# Mutating a nanobody against an archaeal TusA family sulfurtransferase

The target is an archaeal sulfurtransferase of the TusA family.

Target sequence: MLRPIGEEDDGCVEKSPQRHAIMGGATKPAPTHRLNVLGFHCPVPVMKTKEALLGLNKGDVLEVLADDPETRFDMPMVLGRTHHRLLEMQEEHGELRFLIEVDP

Starting nanobody, numbered sequentially along the chain: QVQLVESGGGLVQPGGSLRLSCAASGFTFSDYPMSWVRQAPGEGFEWVSSIFPDGYTLDGDSAKGRFTTSRDDAKNTLYLQMSNLQPEDTGVYYCATATEDSYGERKISWGQGTQVTVSS

All structures and binding outcomes here are computational predictions, and none has been measured.

## Trial 1: A98F and T99Y

A98F with T99Y likely makes the nanobody a far looser binder than the starting design, our first reference. In CDR3, Ala98 rests against target Phe73 and Met77, while Thr99 only grazes Met77. The variant has no reliable pose, perhaps because two aromatic rings crowd this spot. Neither mutation is kept.

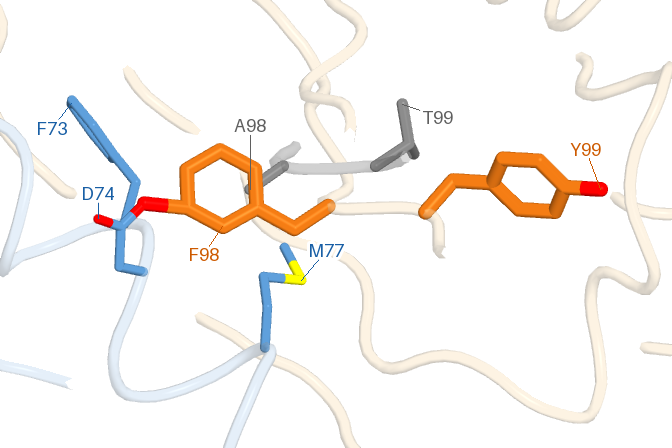
A98F and T99Y near target Phe73, Asp74 and Met77, with old side chains gray, new ones orange and target residues blue. These views use one predicted model apiece and draw its polar contacts as dashes; the text follows the consensus of the predictions, so the two can differ.

## Trial 2: P33K, P53I and Y56N

These changes sharply decrease predicted affinity and are discarded. Binder Pro33 in CDR1 touches target Pro76 and Met77. In CDR2, Tyr56 lies against target Arg85 and hydrogen-bonds to the Leu86 backbone, while Pro53 makes no lasting contact. The variant cannot be placed confidently; lysine may suit the nonpolar patch poorly, but its effect is not isolated.

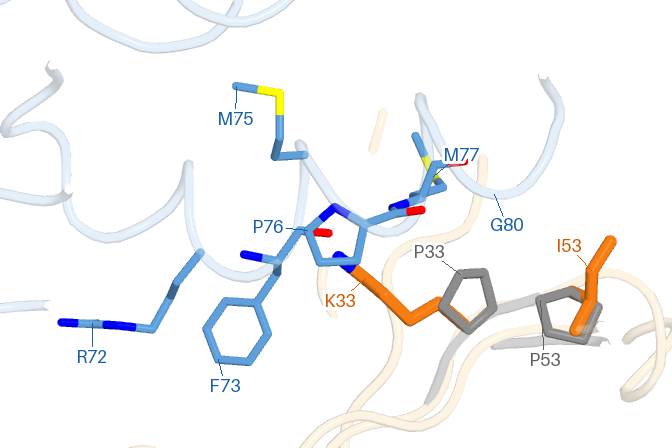
P33K and P53I, laid onto the earlier pose, near target Pro76, Met77 and Gly80.

## Trial 3: F52Y and R106K

Should these mutations be made, recognition is predicted to deteriorate greatly. Binder Phe52 in CDR2 covers target Pro76, Gly80 and Leu86, and Arg106 in CDR3 meets target Asp74. Both swaps look conservative, yet no dependable pose emerges, possibly because the added hydroxyl is costly to bury. The reference stands.

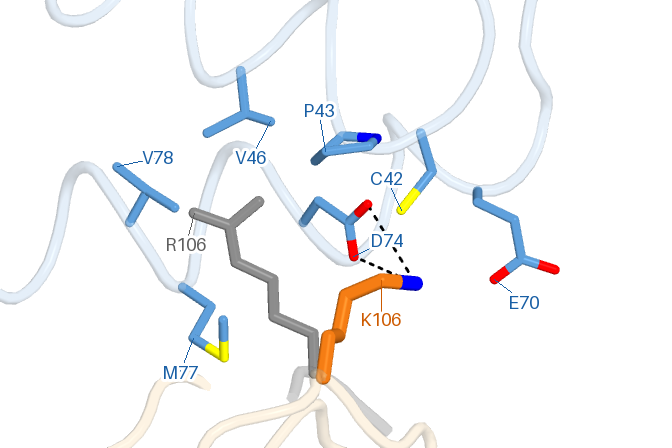
R106K near target Glu70, Asp74 and Met77.

## Trial 4: Y56G

Y56G is expected to give a much looser binder, and is dropped. Glycine removes the side chain that meets target Arg85 and Leu86, and may make CDR2 more flexible. Either effect could explain why the pose becomes uncertain.

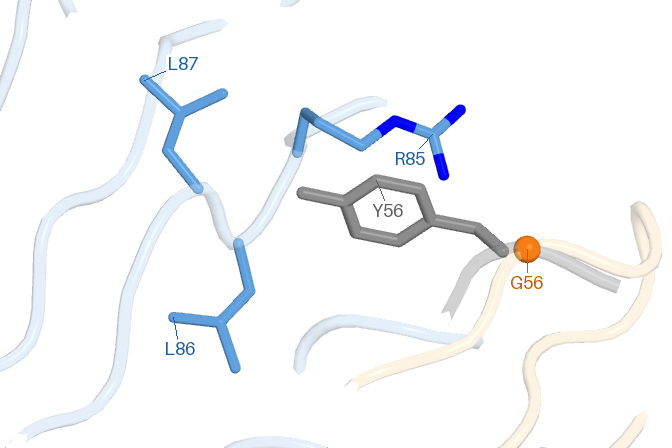
Y56G beside target Arg85, Leu86 and Leu87.

## Trial 5: Y56H and K107S

This pair increases the nanobody's predicted affinity. Binder His56 keeps a flat ring against target Arg85, though the hydrogen bond to Leu86 is absent here. Binder position 107 has no stable contact before or after, so the contacts do not explain the gain. Both mutations enter the reference.

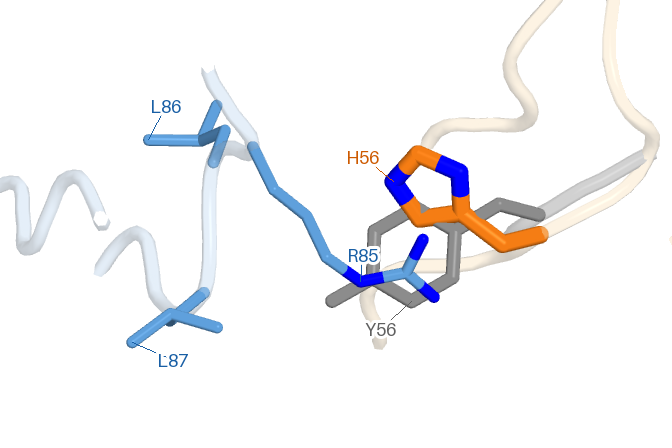
Y56H beside target Arg85, Leu86 and Leu87.

## Trial 6: E100W and R106T

With these CDR3 mutations, modelled recognition deteriorates sharply. In the reference, binder Glu100 forms a salt bridge with target Arg81, and binder Arg106 with target Glu70 and Asp74. The new tryptophan touches target Met77 and Val78, and the threonine hydrogen-bonds to Asp74, apparently too little to replace the charge pairs. Neither is retained.

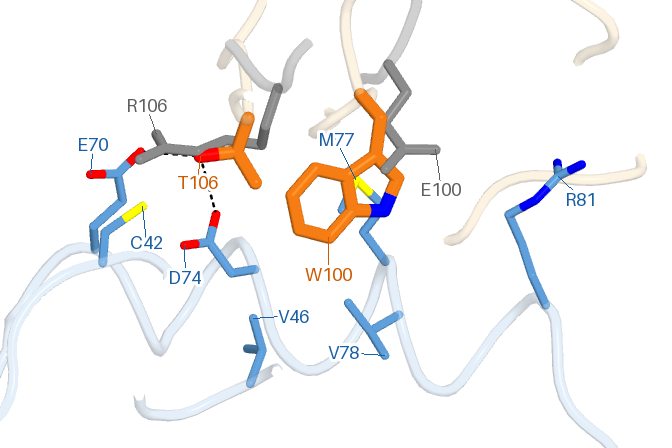
R106T and E100W near target Glu70, Asp74, Met77 and Arg81.

## Trial 7: L58I and R106Y

L58I with R106Y likely makes a tighter binder, and this becomes the reference. Binder Tyr106 trades salt bridges for a hydrogen bond to target Asp74 and nonpolar contact with Pro43, Val46, Met47 and Val78. In CDR2, Ile58 keeps target Leu86 but exchanges Leu87 and Glu88 for Met89. The pose also shifts, adding contacts from binder Asp31 and Tyr32 to target Arg81, so the gain may have several sources.

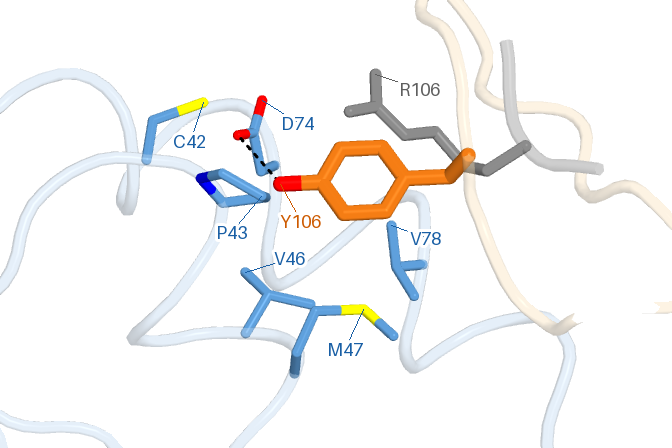
R106Y, with the old binder laid onto the new pose, near target Pro43, Val46, Met47 and Asp74.

## Trial 8: P33N, D54E and Y106G

These changes greatly decrease computed affinity, leave no trustworthy pose and are rejected. Asparagine puts a polar group where binder Pro33 meets target Met77, Gly80 and Arg81. Glutamate lengthens the side chain paired with target Arg85, and glycine removes the whole Tyr106 ring from the binder. Any of these could be responsible.

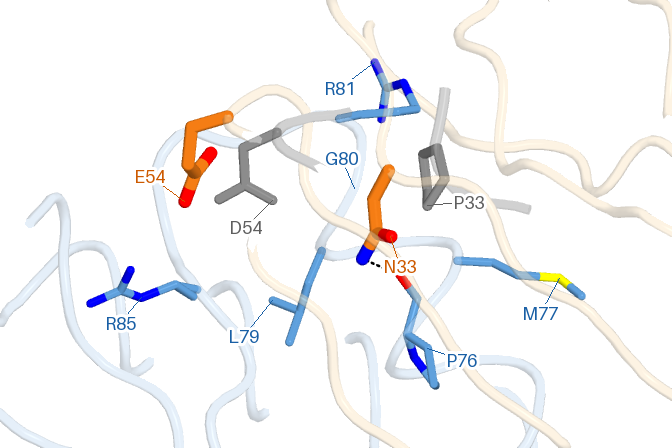
P33N and D54E near target Met77, Gly80, Arg81 and Arg85.

## Trial 9: F52Y and Y106L

Should this pair be introduced, recognition is expected to worsen greatly, with no convincing pose. Leucine cannot supply the tyrosine's side-chain hydrogen bond to target Asp74, and F52Y again brings a hydroxyl toward target Pro76 and Leu86. As in trial 3, the effects cannot be separated. The reference is unchanged.

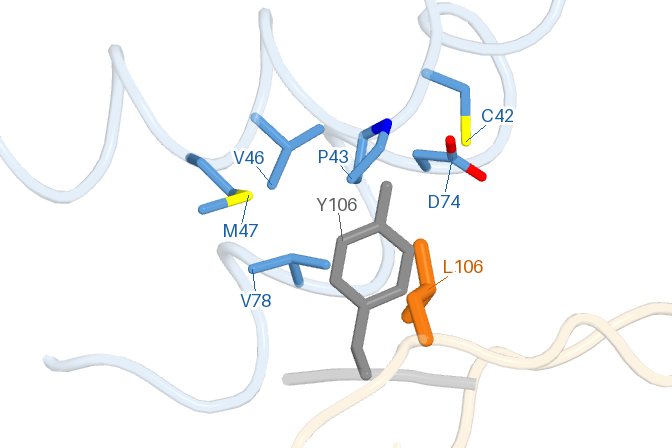
Y106L near target Val46, Met47, Asp74 and Val78.

## Trial 10: I58L

I58L likely tightens binding and is carried forward. The restored leucine lies along target Leu86, Leu87 and Glu88, and binder His56 gains a hydrogen bond to target Arg85. Leucine's shape seems to fit this strand better than isoleucine's, which suggests that R106Y drove the gain in trial 7.

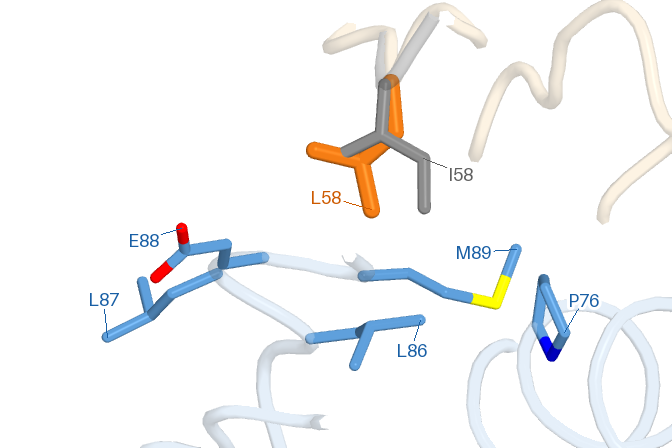
I58L beside target Leu86, Leu87, Glu88 and Met89.

## Trial 11: A96L, Y103S and Y106R

Together these CDR3 changes increase predicted affinity, and all join the reference. Binder Leu96 offers target Met77 a larger nonpolar surface than alanine does. Binder Arg106 gives up much of tyrosine's packing but keeps target Val78 and regains the Asp74 salt bridge. Binder position 103 makes no steady contact either way.

Elsewhere, binder Phe45 gains a backbone hydrogen bond to target Arg72, and binder Ile108 moves from target Met77 to Phe73. No single mutation can be credited.

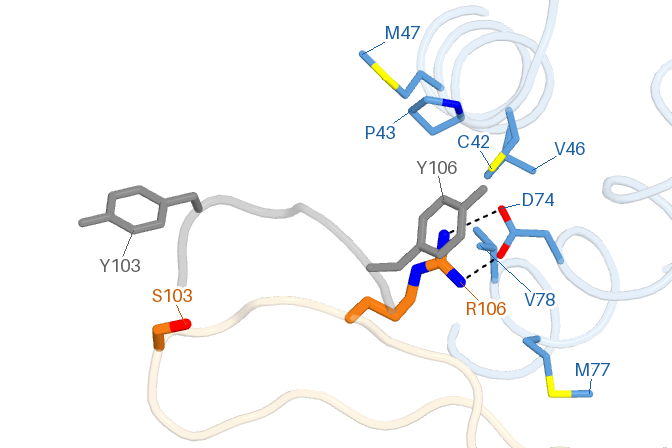
Y106R and Y103S, with target Val46, Asp74, Met77 and Val78.

## Trial 12: H56Y and L96A

If both reversions are made, predicted recognition deteriorates sharply, so neither is adopted. Binder Tyr56 makes the contacts histidine now makes, with target Arg85 and the Leu86 backbone. Binder Ala96, however, meets target Phe73 instead of Met77, and CDR1 loses contacts with target Gly80 and Arg81. Leucine may therefore help seat the binder, although this pair does not prove it.

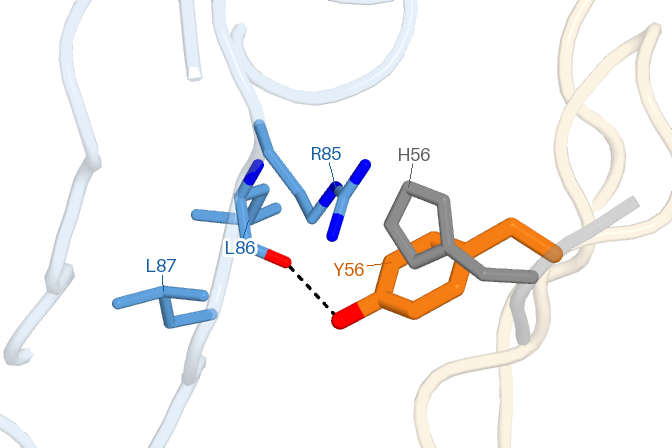
H56Y beside target Arg85, Leu86 and Leu87.

## Trial 13: P33W and T97M

P33W with T97M likely yields a far looser binder, with no reliable pose. Tryptophan may be too bulky where binder Pro33 fits against target Met77, Gly80 and Arg81. Binder Thr97 only brushes Met77, and its replacement's role is unclear. Both are discarded.

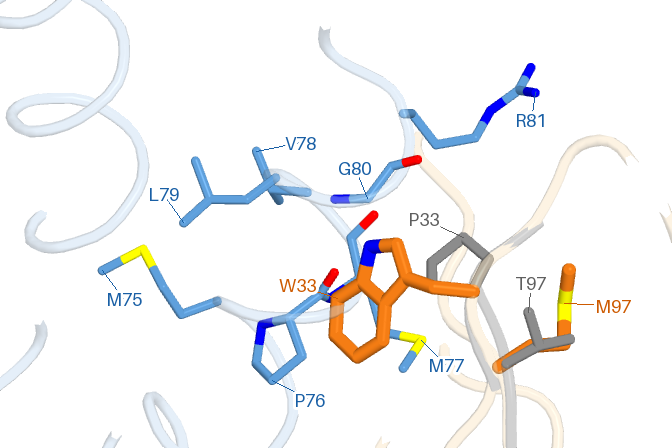
P33W and T97M, laid onto the earlier pose, near target Met77, Gly80 and Arg81.

## Trial 14: P33T, F52L and R106Y

This set steeply decreases modelled affinity and leaves the pose unresolved. Binder Tyr106 was accommodated earlier, so suspicion falls more on losing the Pro33 and Phe52 rings, which both touch target Gly80. The reference stays.

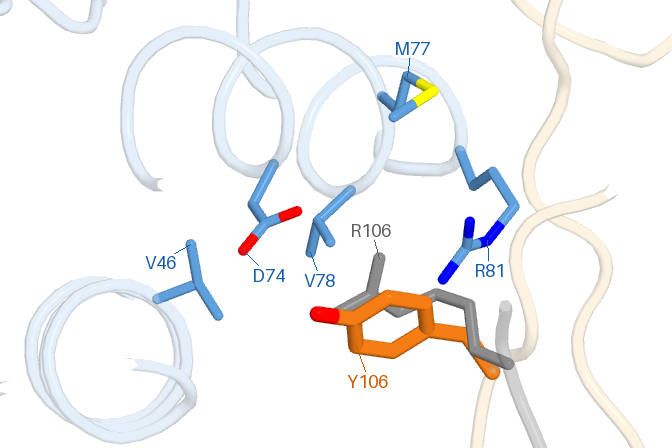
R106Y near target Val46, Asp74 and Val78.

## Trial 15: Y32E

Should Y32E be made in CDR1, recognition is predicted to fall steeply. Binder Tyr32 both lies against target Arg81 and hydrogen-bonds to it. Glutamate forms a salt bridge instead, but binder Asp31 and Pro33 lose their Arg81 contacts, and binder Arg106 ends up near that like charge. An opposite charge appears to be a poor substitute for the ring, so tyrosine stays.

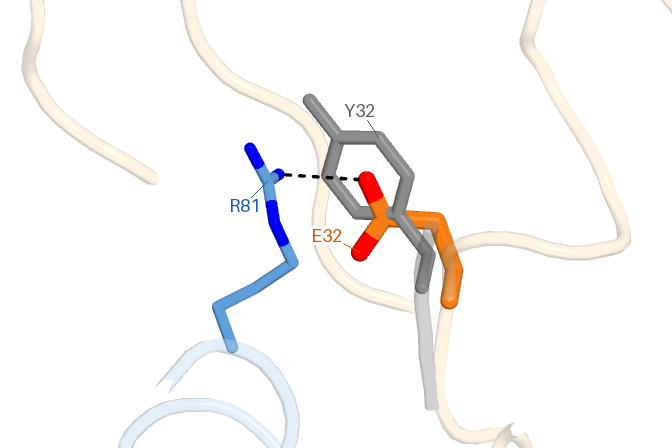
Y32E beside target Arg81.

## Trial 16: L58V

L58V likely makes binding neither appreciably tighter nor looser. Valine reaches the same target Leu86, Leu87 and Glu88. Since it branches near the backbone as isoleucine does, branching alone cannot explain isoleucine's poorer showing. The reference keeps leucine.

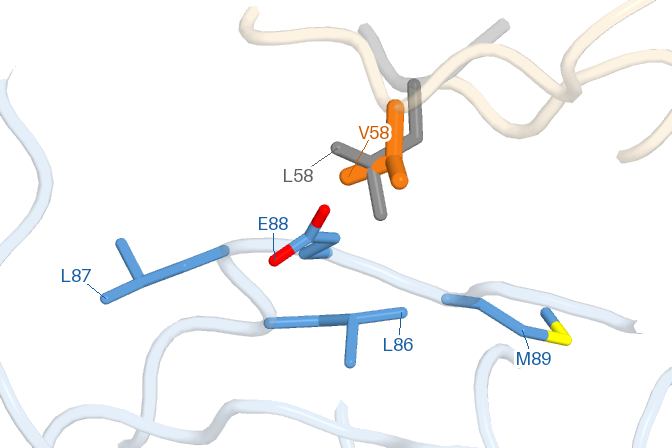
L58V beside target Leu86, Leu87 and Glu88.

## Trial 17: A98M

A98M leaves predicted affinity about the same and is not kept. Methionine retains target Met77 and extends to Val78, while binder Arg106 loses its salt bridge to target Asp74 and approaches the positive Lys50. Gain and loss may cancel.

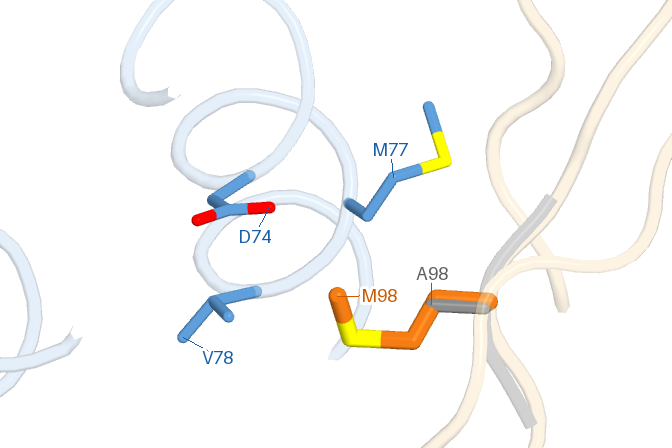
A98M near target Asp74, Met77 and Val78.

## Trial 18: P33T and H56Q

With this pair, recognition is expected to deteriorate greatly, and no dependable pose is found. The binder loses proline's fit against the target helix and histidine's ring against target Arg85; polar side chains without rings may reproduce neither. The reference holds.

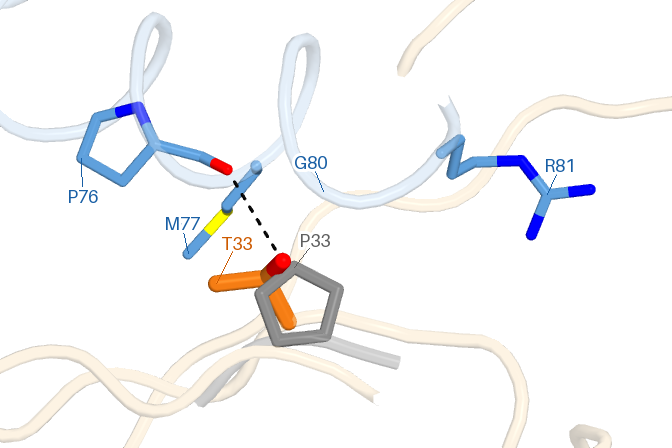
P33T near target Pro76, Met77, Gly80 and Arg81.

## Trial 19: P33F, H56N and T57R

These mutations likely make a much looser binder and are dropped. The same proline and histidine are replaced, and a charge is added at binder position 57, which has no regular target contact. Without a credible pose, the cause remains open.

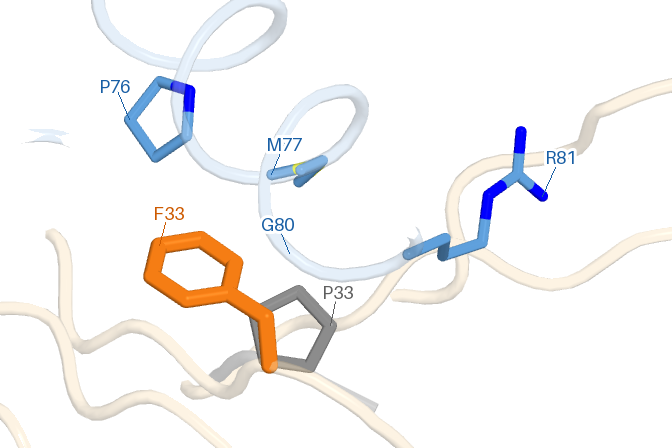
P33F near target Pro76, Met77, Gly80 and Arg81.

## The resulting design

The best design is that of trial 11, predicted to bind far better than the start. It carries Y56H, A96L, Y103S and K107S.

Final sequence: QVQLVESGGGLVQPGGSLRLSCAASGFTFSDYPMSWVRQAPGEGFEWVSSIFPDGHTLDGDSAKGRFTTSRDDAKNTLYLQMSNLQPEDTGVYYCLTATEDSSGERSISWGQGTQVTVSS

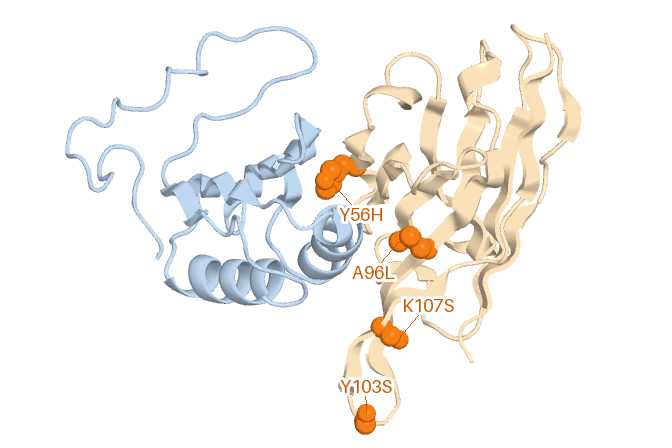
The final complex, with the target pale blue, the binder pale orange and side chains that differ from the start as orange spheres.

## What this target wants from a binder

Along the target helix from Phe73 to Arg81, the predictions favor a closely fitted, mostly nonpolar surface. Binder Val37, Phe45 and Ile108 cover target Phe73, binder Leu96 and Ala98 meet target Met77, and binder Pro33 and Phe52 sit against target Gly80. Tyrosine at binder position 32 suits target Arg81. At position 106, arginine pairs with target Asp74, though tyrosine also serves in some backgrounds.

Along the target strand, they favor an acid at binder position 54 and a flat ring such as histidine at 56, both facing target Arg85. Leucine or valine fits at 58, and binder Trp47 covers target Met89.

The predictions argue against glutamate at 32, glycine at 56 and isoleucine at 58. They also disfavor every variant that replaces Pro33 or Phe52, puts aromatic rings at both 98 and 99, or removes the charges at both 100 and 106, although these warnings rest on combined mutations.